# Fitting a nanobody to an Arabidopsis vesicle-fusing ATPase

The surface this nanobody covers is largely helical, with flanking loops and a mixture of greasy, polar and charged side chains. It belongs to a segment of the Arabidopsis vesicle-fusing ATPase. Every structure and outcome here comes from computer prediction, and none from laboratory measurement.

Target sequence: MAGARSKADVTSPLRYDERLRILEAATEKMRKEGALDSNLNLGVIASRTVNYDRPELELLVRLAQGNALSTQLLRKRGDPTTEGLKLTIGDFTSAMVDVKPASENESSSSSP

Starting nanobody: QVQLQESGGGLVQPGGSLRLSCAASGRISIFSVMGWFRQAPGKGREFVASILYLGSFTDYTDSVKGRFTISRDNAKNTMYLQMNNLKPEDTATYYCARLDYGIFEPPTIKEEHWGQGTQVTVSS

This is the structural model for those sequences.
């Protein structure tokens, strides 16, 4: 019974508070090190990620990190460093272009 | 232990085109920023263009915007730089790089992988 209930819970859409907790956990170390832009509101990101599951939210953070690092390379003129790097709302917005909810896409595809 | 090999450099007249390739082998991280850098004689290395291994985000230094296009073919573990309308100031050794980063921690470069460079010479 526990396995079936766990499987059903995995397939249910995450609520806003669950998505926020995942985003906060994934960025906690960055927050502690001062690497989150002061205008980055994870609540806004959570509201914009309806139907994302945990792996998709974690991938979103990882791609946002990549976007931030790429911007740093331009600013530092090819000296790759994390000094002064901050994760911004724009990094997340750019990452959302590439990370789409599989459950929403799968549902849309099977619904002709 | 990632190895990168650039190819496609050469001598070209102003206004000409070249396509650089960067083939990667070994253990490839999918969480990496891939990029092209260049170094002209007597100058420091400068950023040219970047692309994520996963995702569509690309970036370019201003002097190459509209002339250079970075792309990738992940099935071949190869990154490309299409260079059009080449100018004498584009003359440099071009290096490809992959910068692997850590998950869920301050964005730090965990590993840097660099090619050995390919020469691009633009002269009339």
């Amino acid at each position: 019974m526990a396995g079936a209930r766990s499987k059903a819970d995995v397939t249910s859409p995450l609520r806003y508070d669950e998505r926020l907790r995942i985003l906060e956990a994934a960025t906690e170390k960055m927050r502690k090190e001062g690497a989150l832009d002061s205008n980055l509101n994870l609540g806004v990101i959570a509201s914009r990620t309806v139907n994302y599951d945990r792996p998709e939210l974690e991938l979103l953070v990882r791609l946002a990190q990549g976007n931030a690092l790429s911007t740093q390379l331009l600013r530092k003129r090819g000296d790759p460093t994390t000094e002064g790097l901050k994760l911004t709302i724009g990094d997340f917005t750019s990452a959302m272009v590439d990370v789409k909810p599989a459950s929403e896409n799968e549902s849309s595809s099977s619904s002709p | 232990q990632v190895q990168l090999q650039e190819s496609g450099g050469g001598l070209v007249q102003p206004g000409g085109s070249l396509r650089l390739s960067c083939a990667a082998s070994g253990r490839i991280s999918i969480f990496s920023v891939m990029g092209w850098f260049r170094q002209a004689p007597g100058k420091g290395r400068e950023f040219v263009a970047s692309i994520l291994y996963l995702g569509s985000f690309t970036d370019y230094t201003d002097s190459v915007k509209g002339r250079f296009t970075i792309s990738r073919d992940n099935a071949k573990n190869t990154m490309y730089l299409q260079m059009n309308n080449l100018k004498p100031e584009d003359t440099a050794t071009y290096y490809c790089a992959r910068l692997d980063y850590g998950i869920f921690e301050p964005p730090t470069i965990k590993e840097e992988h660099w090619g050995q460079g390919t020469q691009v010479t633009v002269s009339s």

Residues are numbered sequentially along each chain, without an antibody numbering scheme. Each trial makes replacements in the incumbent, the best binder so far, and is judged against it.

## 1. What does Ser50Arg do in CDR2?

Result: Predicted binding is sharply reduced. The binder's Ser50 hydrogen-bonds to target Ser70, but with arginine the complex has no reliable modelled arrangement. The long, charged side chain may not fit where serine sits.

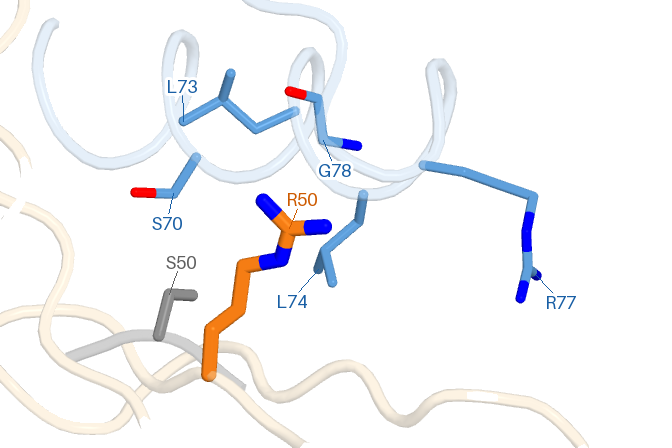
Ser50Arg near target Ser70, Leu73 and Leu74, with the old side chain gray, the new one orange and target residues blue. Dashes in these pictures mark polar contacts in a single prediction; the text follows the consensus of the predictions, so the two can differ.

## 2. How does Ser56Pro fare in the same loop?

Result: The calculation strongly disfavors it. The binder's Ser56 hydrogen-bonds to target Asp98 through both backbone and side chain. Proline has neither a backbone NH nor a hydroxyl, which may be why no convincing complex emerges.

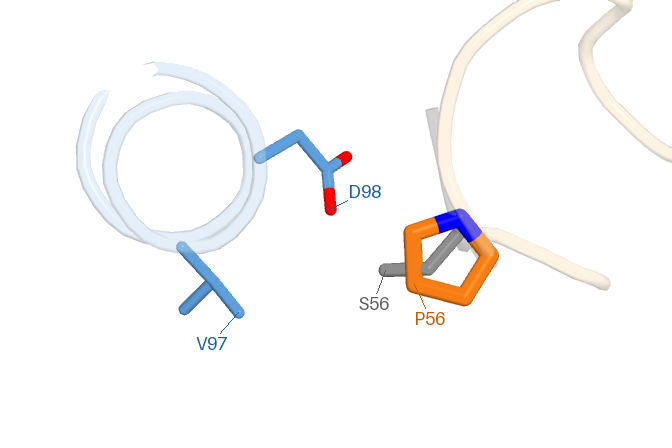
Ser56Pro beside target Val97 and Asp98.

## 3. What happens with Phe104Gly in CDR3?

Result: Predicted binding is improved, and this design becomes the incumbent. Glycine gives up the ring's contacts with target Ala26, Glu58, Val61 and Arg62 but keeps the backbone hydrogen bond to Gln65.

Elsewhere, the binder's Phe47 gains packing and a backbone hydrogen bond with target Arg77. Perhaps shedding the ring lets the whole nanobody settle differently.

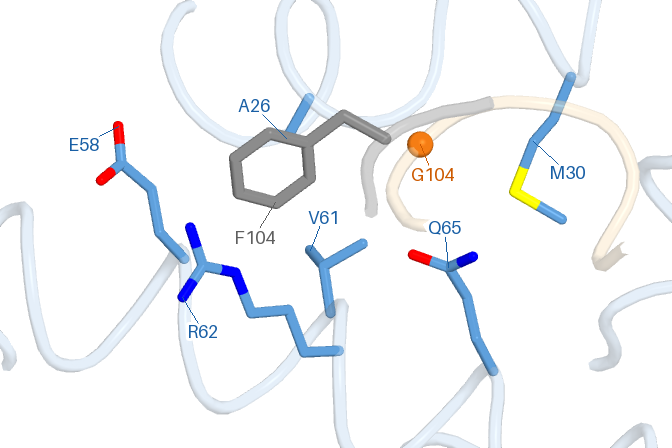
Phe104Gly with target Ala26, Glu58, Val61, Arg62 and Gln65.

## 4. What comes of Leu54Phe/Tyr101Phe?

Result: This is expected to be a weaker binder. In CDR2, Phe54 adds target Leu59 to leucine's contact with Leu63. In CDR3, Phe101 lacks the hydroxyl that bonds to the target's Arg62 backbone, and it loses touch with Leu69. That lost bond is a plausible cost, though either replacement could be responsible.

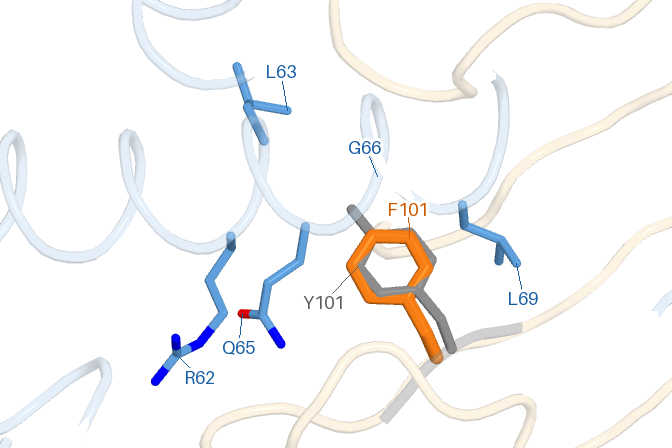
Tyr101Phe with target Arg62, Gln65, Gly66 and Leu69.

## 5. Does Leu99Ile make a difference in CDR3?

Result: Predicted binding is reduced. Isoleucine keeps leucine's contacts with target Leu73 and Pro80 and adds Leu69. However, the binder's Ile109 leaves Leu69, and its Phe47 loses the backbone bond to target Arg77. Branching nearer the backbone may nudge the neighbors out of place.

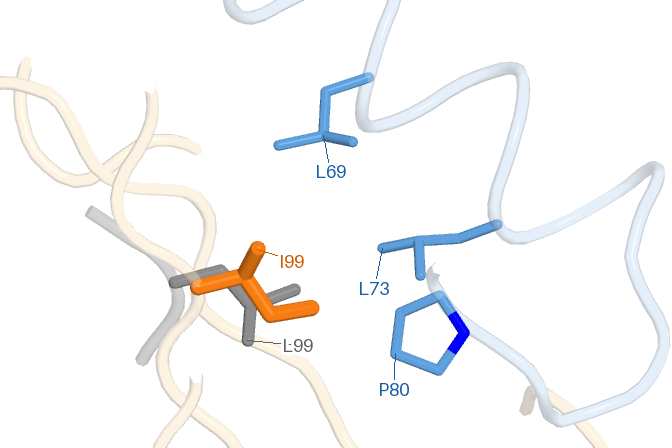
Leu99Ile among target Leu69, Leu73 and Pro80.

## 6. What is the effect of Leu54Tyr?

Result: The design is predicted to bind more weakly. Like phenylalanine, tyrosine reaches target Leu59 as well as Leu63, and in both cases the binder's Leu52 loses contact with target Asn67. An aromatic ring here may unsettle CDR2 more than the added packing repays.

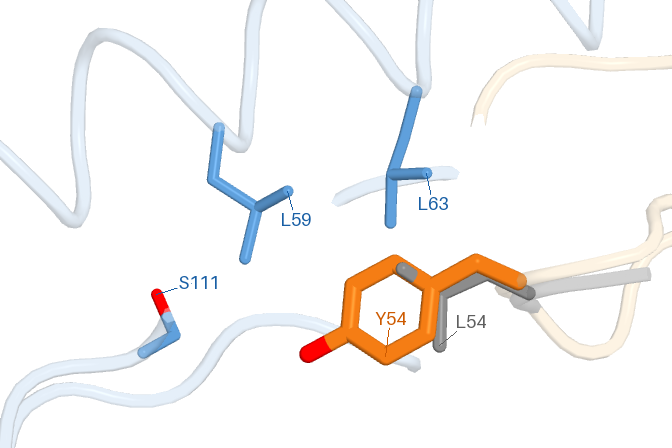
Leu54Tyr beside target Leu59 and Leu63.

## 7. How does CDR3 respond to Ile103Leu/Pro107Tyr?

Result: The pair is disfavored by the calculation. Leu103 rests against target Arg62, as isoleucine does. Tyr107 retains proline's contacts, adds packing with target Leu69, Thr82 and Leu85, and hydrogen-bonds to the Gln65 backbone.

These local gains do not explain the outcome. The binder's Phe47 does lose its hold on target Arg77, hinting at a wider shift.

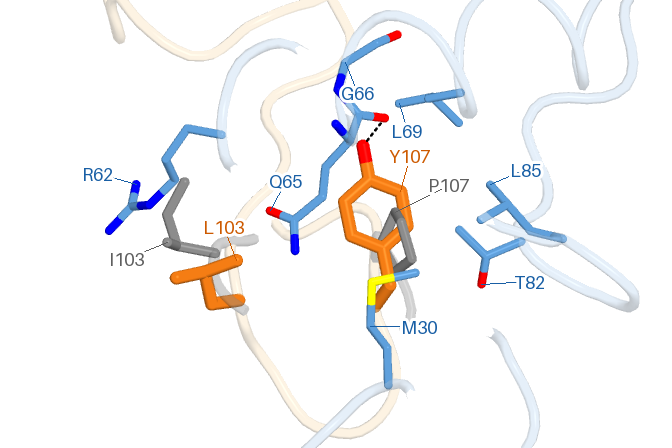
Ile103Leu/Pro107Tyr with target Met30, Arg62, Gln65, Leu69, Thr82 and Leu85.

## 8. What does Tyr101Gln change?

Result: A much weaker binder is expected. The binder's Tyr101 lies against target Gln65, Gly66 and Leu69 and bonds to the Arg62 backbone, whereas glutamine only grazes this helix. Binder Phe47 also lets go of target Arg77. Together with trial 4, this suggests that both ring and hydroxyl are useful.

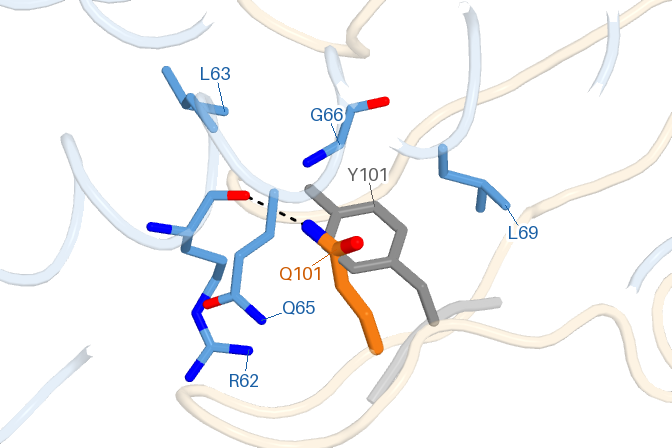
Tyr101Gln with target Arg62, Gln65, Gly66 and Leu69.

## 9. Where does Phe31His/Pro106Ala lead?

Result: Predicted binding is greatly reduced. In CDR1, His31 keeps phenylalanine's contact with target Arg62 but loses Leu59. In CDR3, Ala106 trades proline's contact with target Met30 for packing and a backbone hydrogen bond with Glu33. Lost hydrophobic contact could matter at either site.

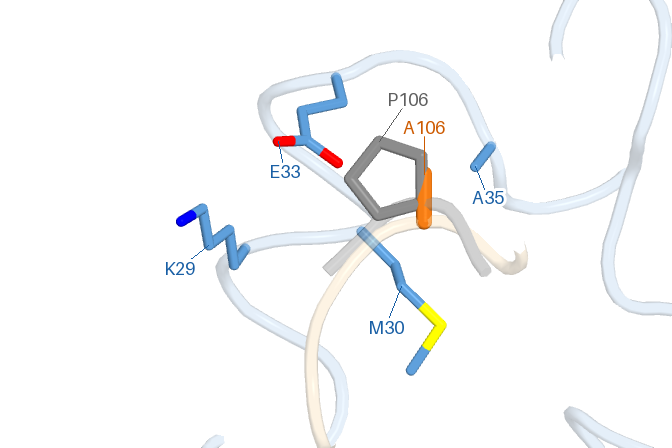
Pro106Ala near target Lys29, Met30 and Glu33.

## 10. How does Phe57Arg/Glu112Asp compare?

Result: The calculation favors this pair, making it the incumbent. In CDR2, Phe57 only packs against target Asn67, Ser70 and Ser94. Arg57 still lies on Ser70 but also hydrogen-bonds to Thr71 and the Asn67 backbone, chemistry that suits this polar stretch. Binder Ser50, meanwhile, loses its bond to target Ser70.

The binder's Glu112 only brushes target Pro80, and Asp112 makes no lasting contact. Arginine seems the likelier contributor, but neither replacement is tested alone.

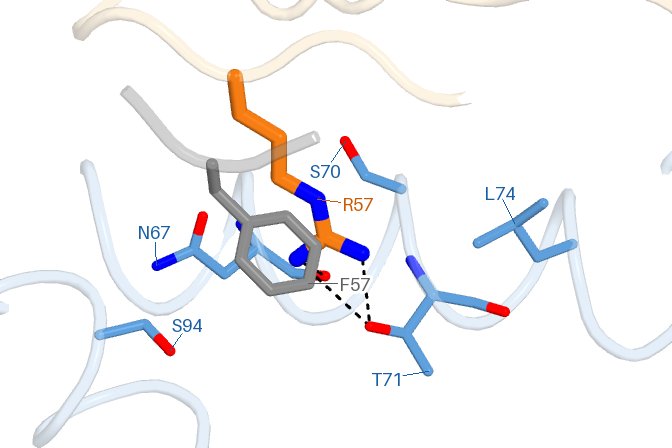
Phe57Arg with target Asn67, Ser70, Thr71 and Ser94.

## 11. What follows from Pro106Ser/Pro107Leu?

Result: The design is predicted to bind more tightly and takes over as incumbent. Where Pro106 simply touches target Glu33, Ser106 hydrogen-bonds to it and uses its backbone to bond to Gln65.

The binder's Pro107 contacts target Leu69, Thr82 and Leu85. Leu107 instead nestles among Met30, Ala35, Gln65, Leu85, Lys86 and Leu87, with a backbone bond to Glu33. Removing the prolines frees backbone NH groups and may let leucine fill this largely greasy pocket, though the credit cannot be divided.

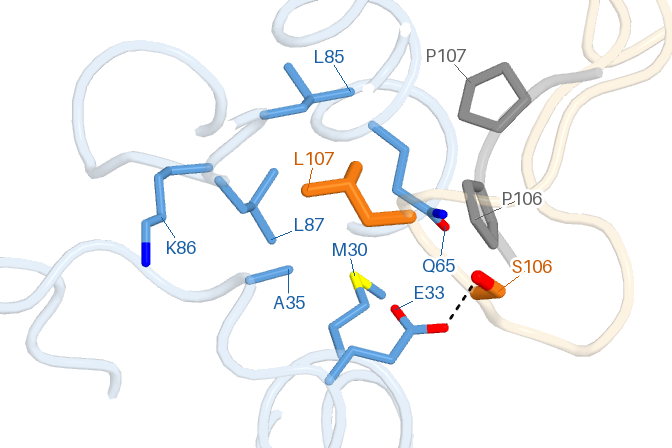
Pro106Ser/Pro107Leu with target Met30, Glu33, Ala35, Gln65, Leu85 and Leu87, the old binder overlaid on the new pose.

## 12. What does Ser50Asp/Gly102Glu bring?

Result: It is heavily disfavored by the calculation. The binder's Ser50 and Gly102 now make only glancing contacts. Asp50 bonds to target Ser70 and presses on Leu73, while the Glu102 backbone bonds to target Gln65.

However, binder Arg57 loses packing on target Ser70 and Thr71, and binder Arg45 loses its salt bridge to target Asp79. Partly burying either new charge may cost more than the bonds return.

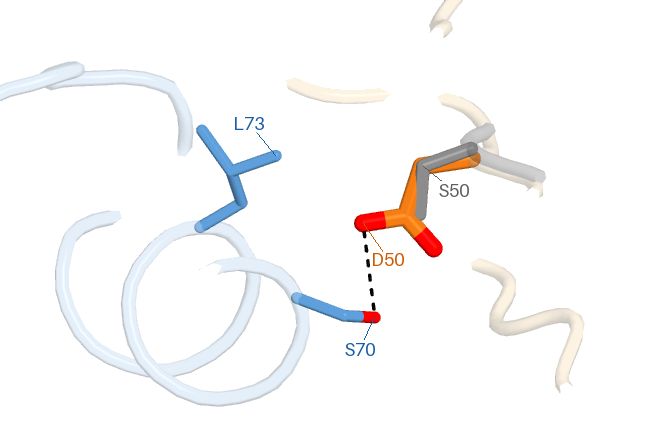
Ser50Asp beside target Ser70 and Leu73.

## 13. What about Ser50Pro?

Result: Predicted binding is reduced. Serine just skims target Leu73, while proline packs against Ser70 and Leu74. The neighbors rearrange, with binder Glu46 forming a salt bridge to target Arg77 as binder Phe47 loses it. Across its variants, position 50 appears to prefer serine's small, neutral, unconstrained form.

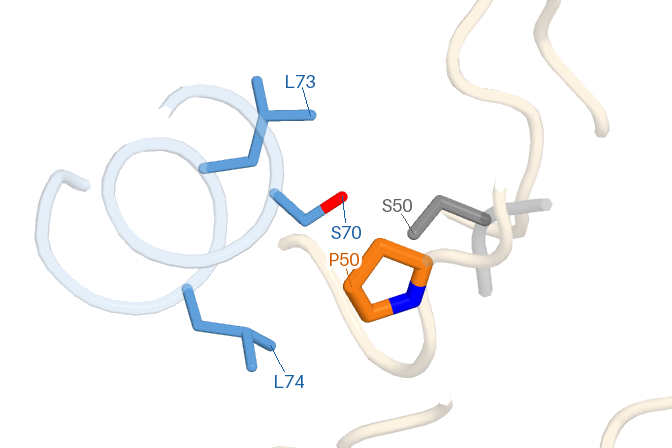
Ser50Pro with target Ser70, Leu73 and Leu74.

## 14. How does Phe31Arg/Ser106Glu turn out?

Result: The design is predicted to bind far more weakly. Arg31 loses phenylalanine's contact with target Leu59 and puts a positive charge beside Arg62. Glu106 gives up serine's bonds to target Glu33 and Gln65, hardly reaching Lys29, and binder Leu107 also loses its Glu33 bond. Like-charge repulsion could be at work at both sites.

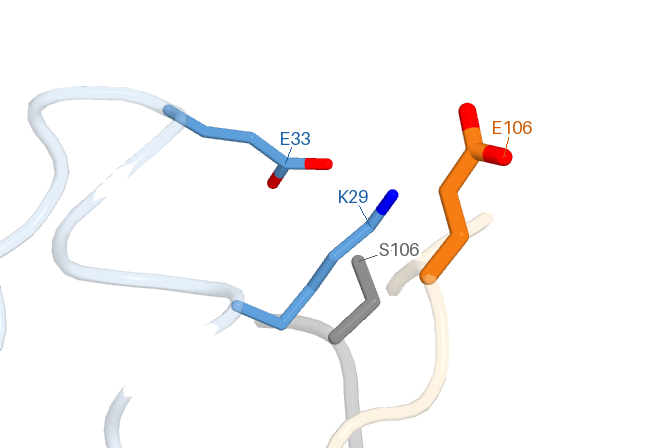
Ser106Glu near target Lys29 and Glu33.

## 15. What happens with Leu52Phe/Thr108Arg?

Result: Predicted binding is markedly reduced. In CDR2, Phe52 extends leucine's contact with target Gly66 to Leu63 and Asn67. In CDR3, Arg108 forfeits threonine's hydrogen bonds to target Glu33 and Thr82, and binder Lys110 comes away from target Pro80 and Thr81. Disruption of CDR3 is a plausible cause, although the new ring may share the blame.

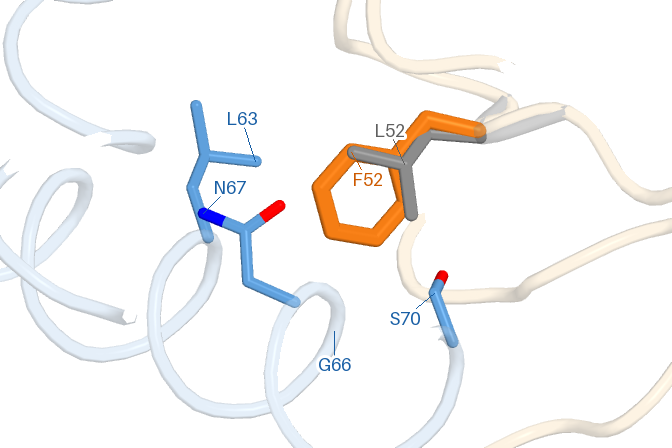
Leu52Phe with target Leu63, Gly66 and Asn67.

## 16. What is the effect of Arg57Tyr/Gly104Leu?

Result: This is expected to be a far weaker binder. Tyr57 covers target Asn67, Ser70 and Thr71 without arginine's hydrogen bonds. Gly104 grazes target Lys29, and Leu104 achieves little more against Arg62 and Gln65. The binder's framework also loses links to target Arg77, Asp79 and Pro80. The outcome fits the earlier hints favoring arginine and glycine, without separating them.

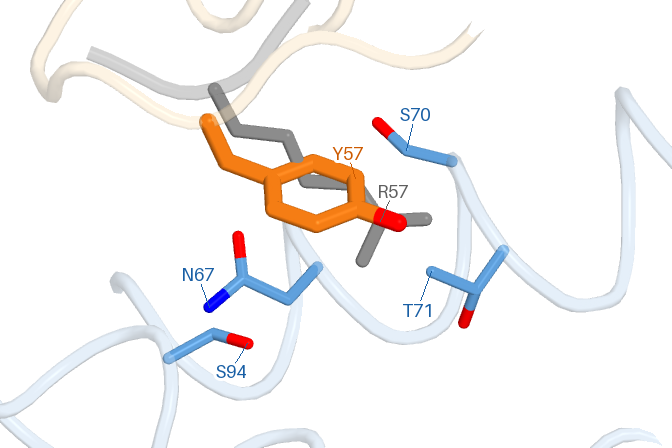
Arg57Tyr with target Asn67, Ser70 and Thr71.

## The final design

The best design is the incumbent from trial 11, carrying Phe57Arg/Phe104Gly/Pro106Ser/Pro107Leu/Glu112Asp. Its interface is modelled with confidence, and it is predicted to bind much more tightly than the starting nanobody.

Final sequence: QVQLQESGGGLVQPGGSLRLSCAASGRISIFSVMGWFRQAPGKGREFVASILYLGSRTDYTDSVKGRFTISRDNAKNTMYLQMNNLKPEDTATYYCARLDYGIGESLTIKEDHWGQGTQVTVSS

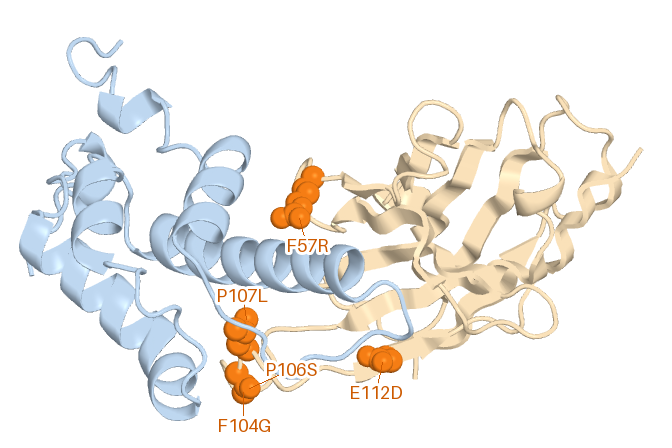
The whole final complex, with the target pale blue, the binder pale orange and side chains that differ from the start as orange spheres.

## What this target wants

Along the target's central helix, the predictions favor Tyr101 lying over Gly66 and Leu69 and bonding to the Arg62 backbone, with binder Phe31 against target Leu59. Leucines suit binder positions 52, 54 and 99. Polar partners are favored nearby: binder Ser56 for target Asp98, and binder Arg57 for target Asn67 and Thr71.

In CDR3, they favor glycine at 104, small hydroxyl-bearing residues at 106 and 108 to bond with target Glu33, and leucine at 107 for the pocket around target Met30 and Leu85. The framework completes the modelled interface, with Phe47 on target Arg77 and Arg45 paired with target Asp79.

The predictions argue against proline at binder position 50 or 56, charge at 50, aromatic rings at 54 and bulk at 104. They also caution against placing like charges beside target Arg62 or Glu33, though evidence from paired replacements is less certain. Extra local contacts often fail to improve predicted binding when existing ones are lost elsewhere.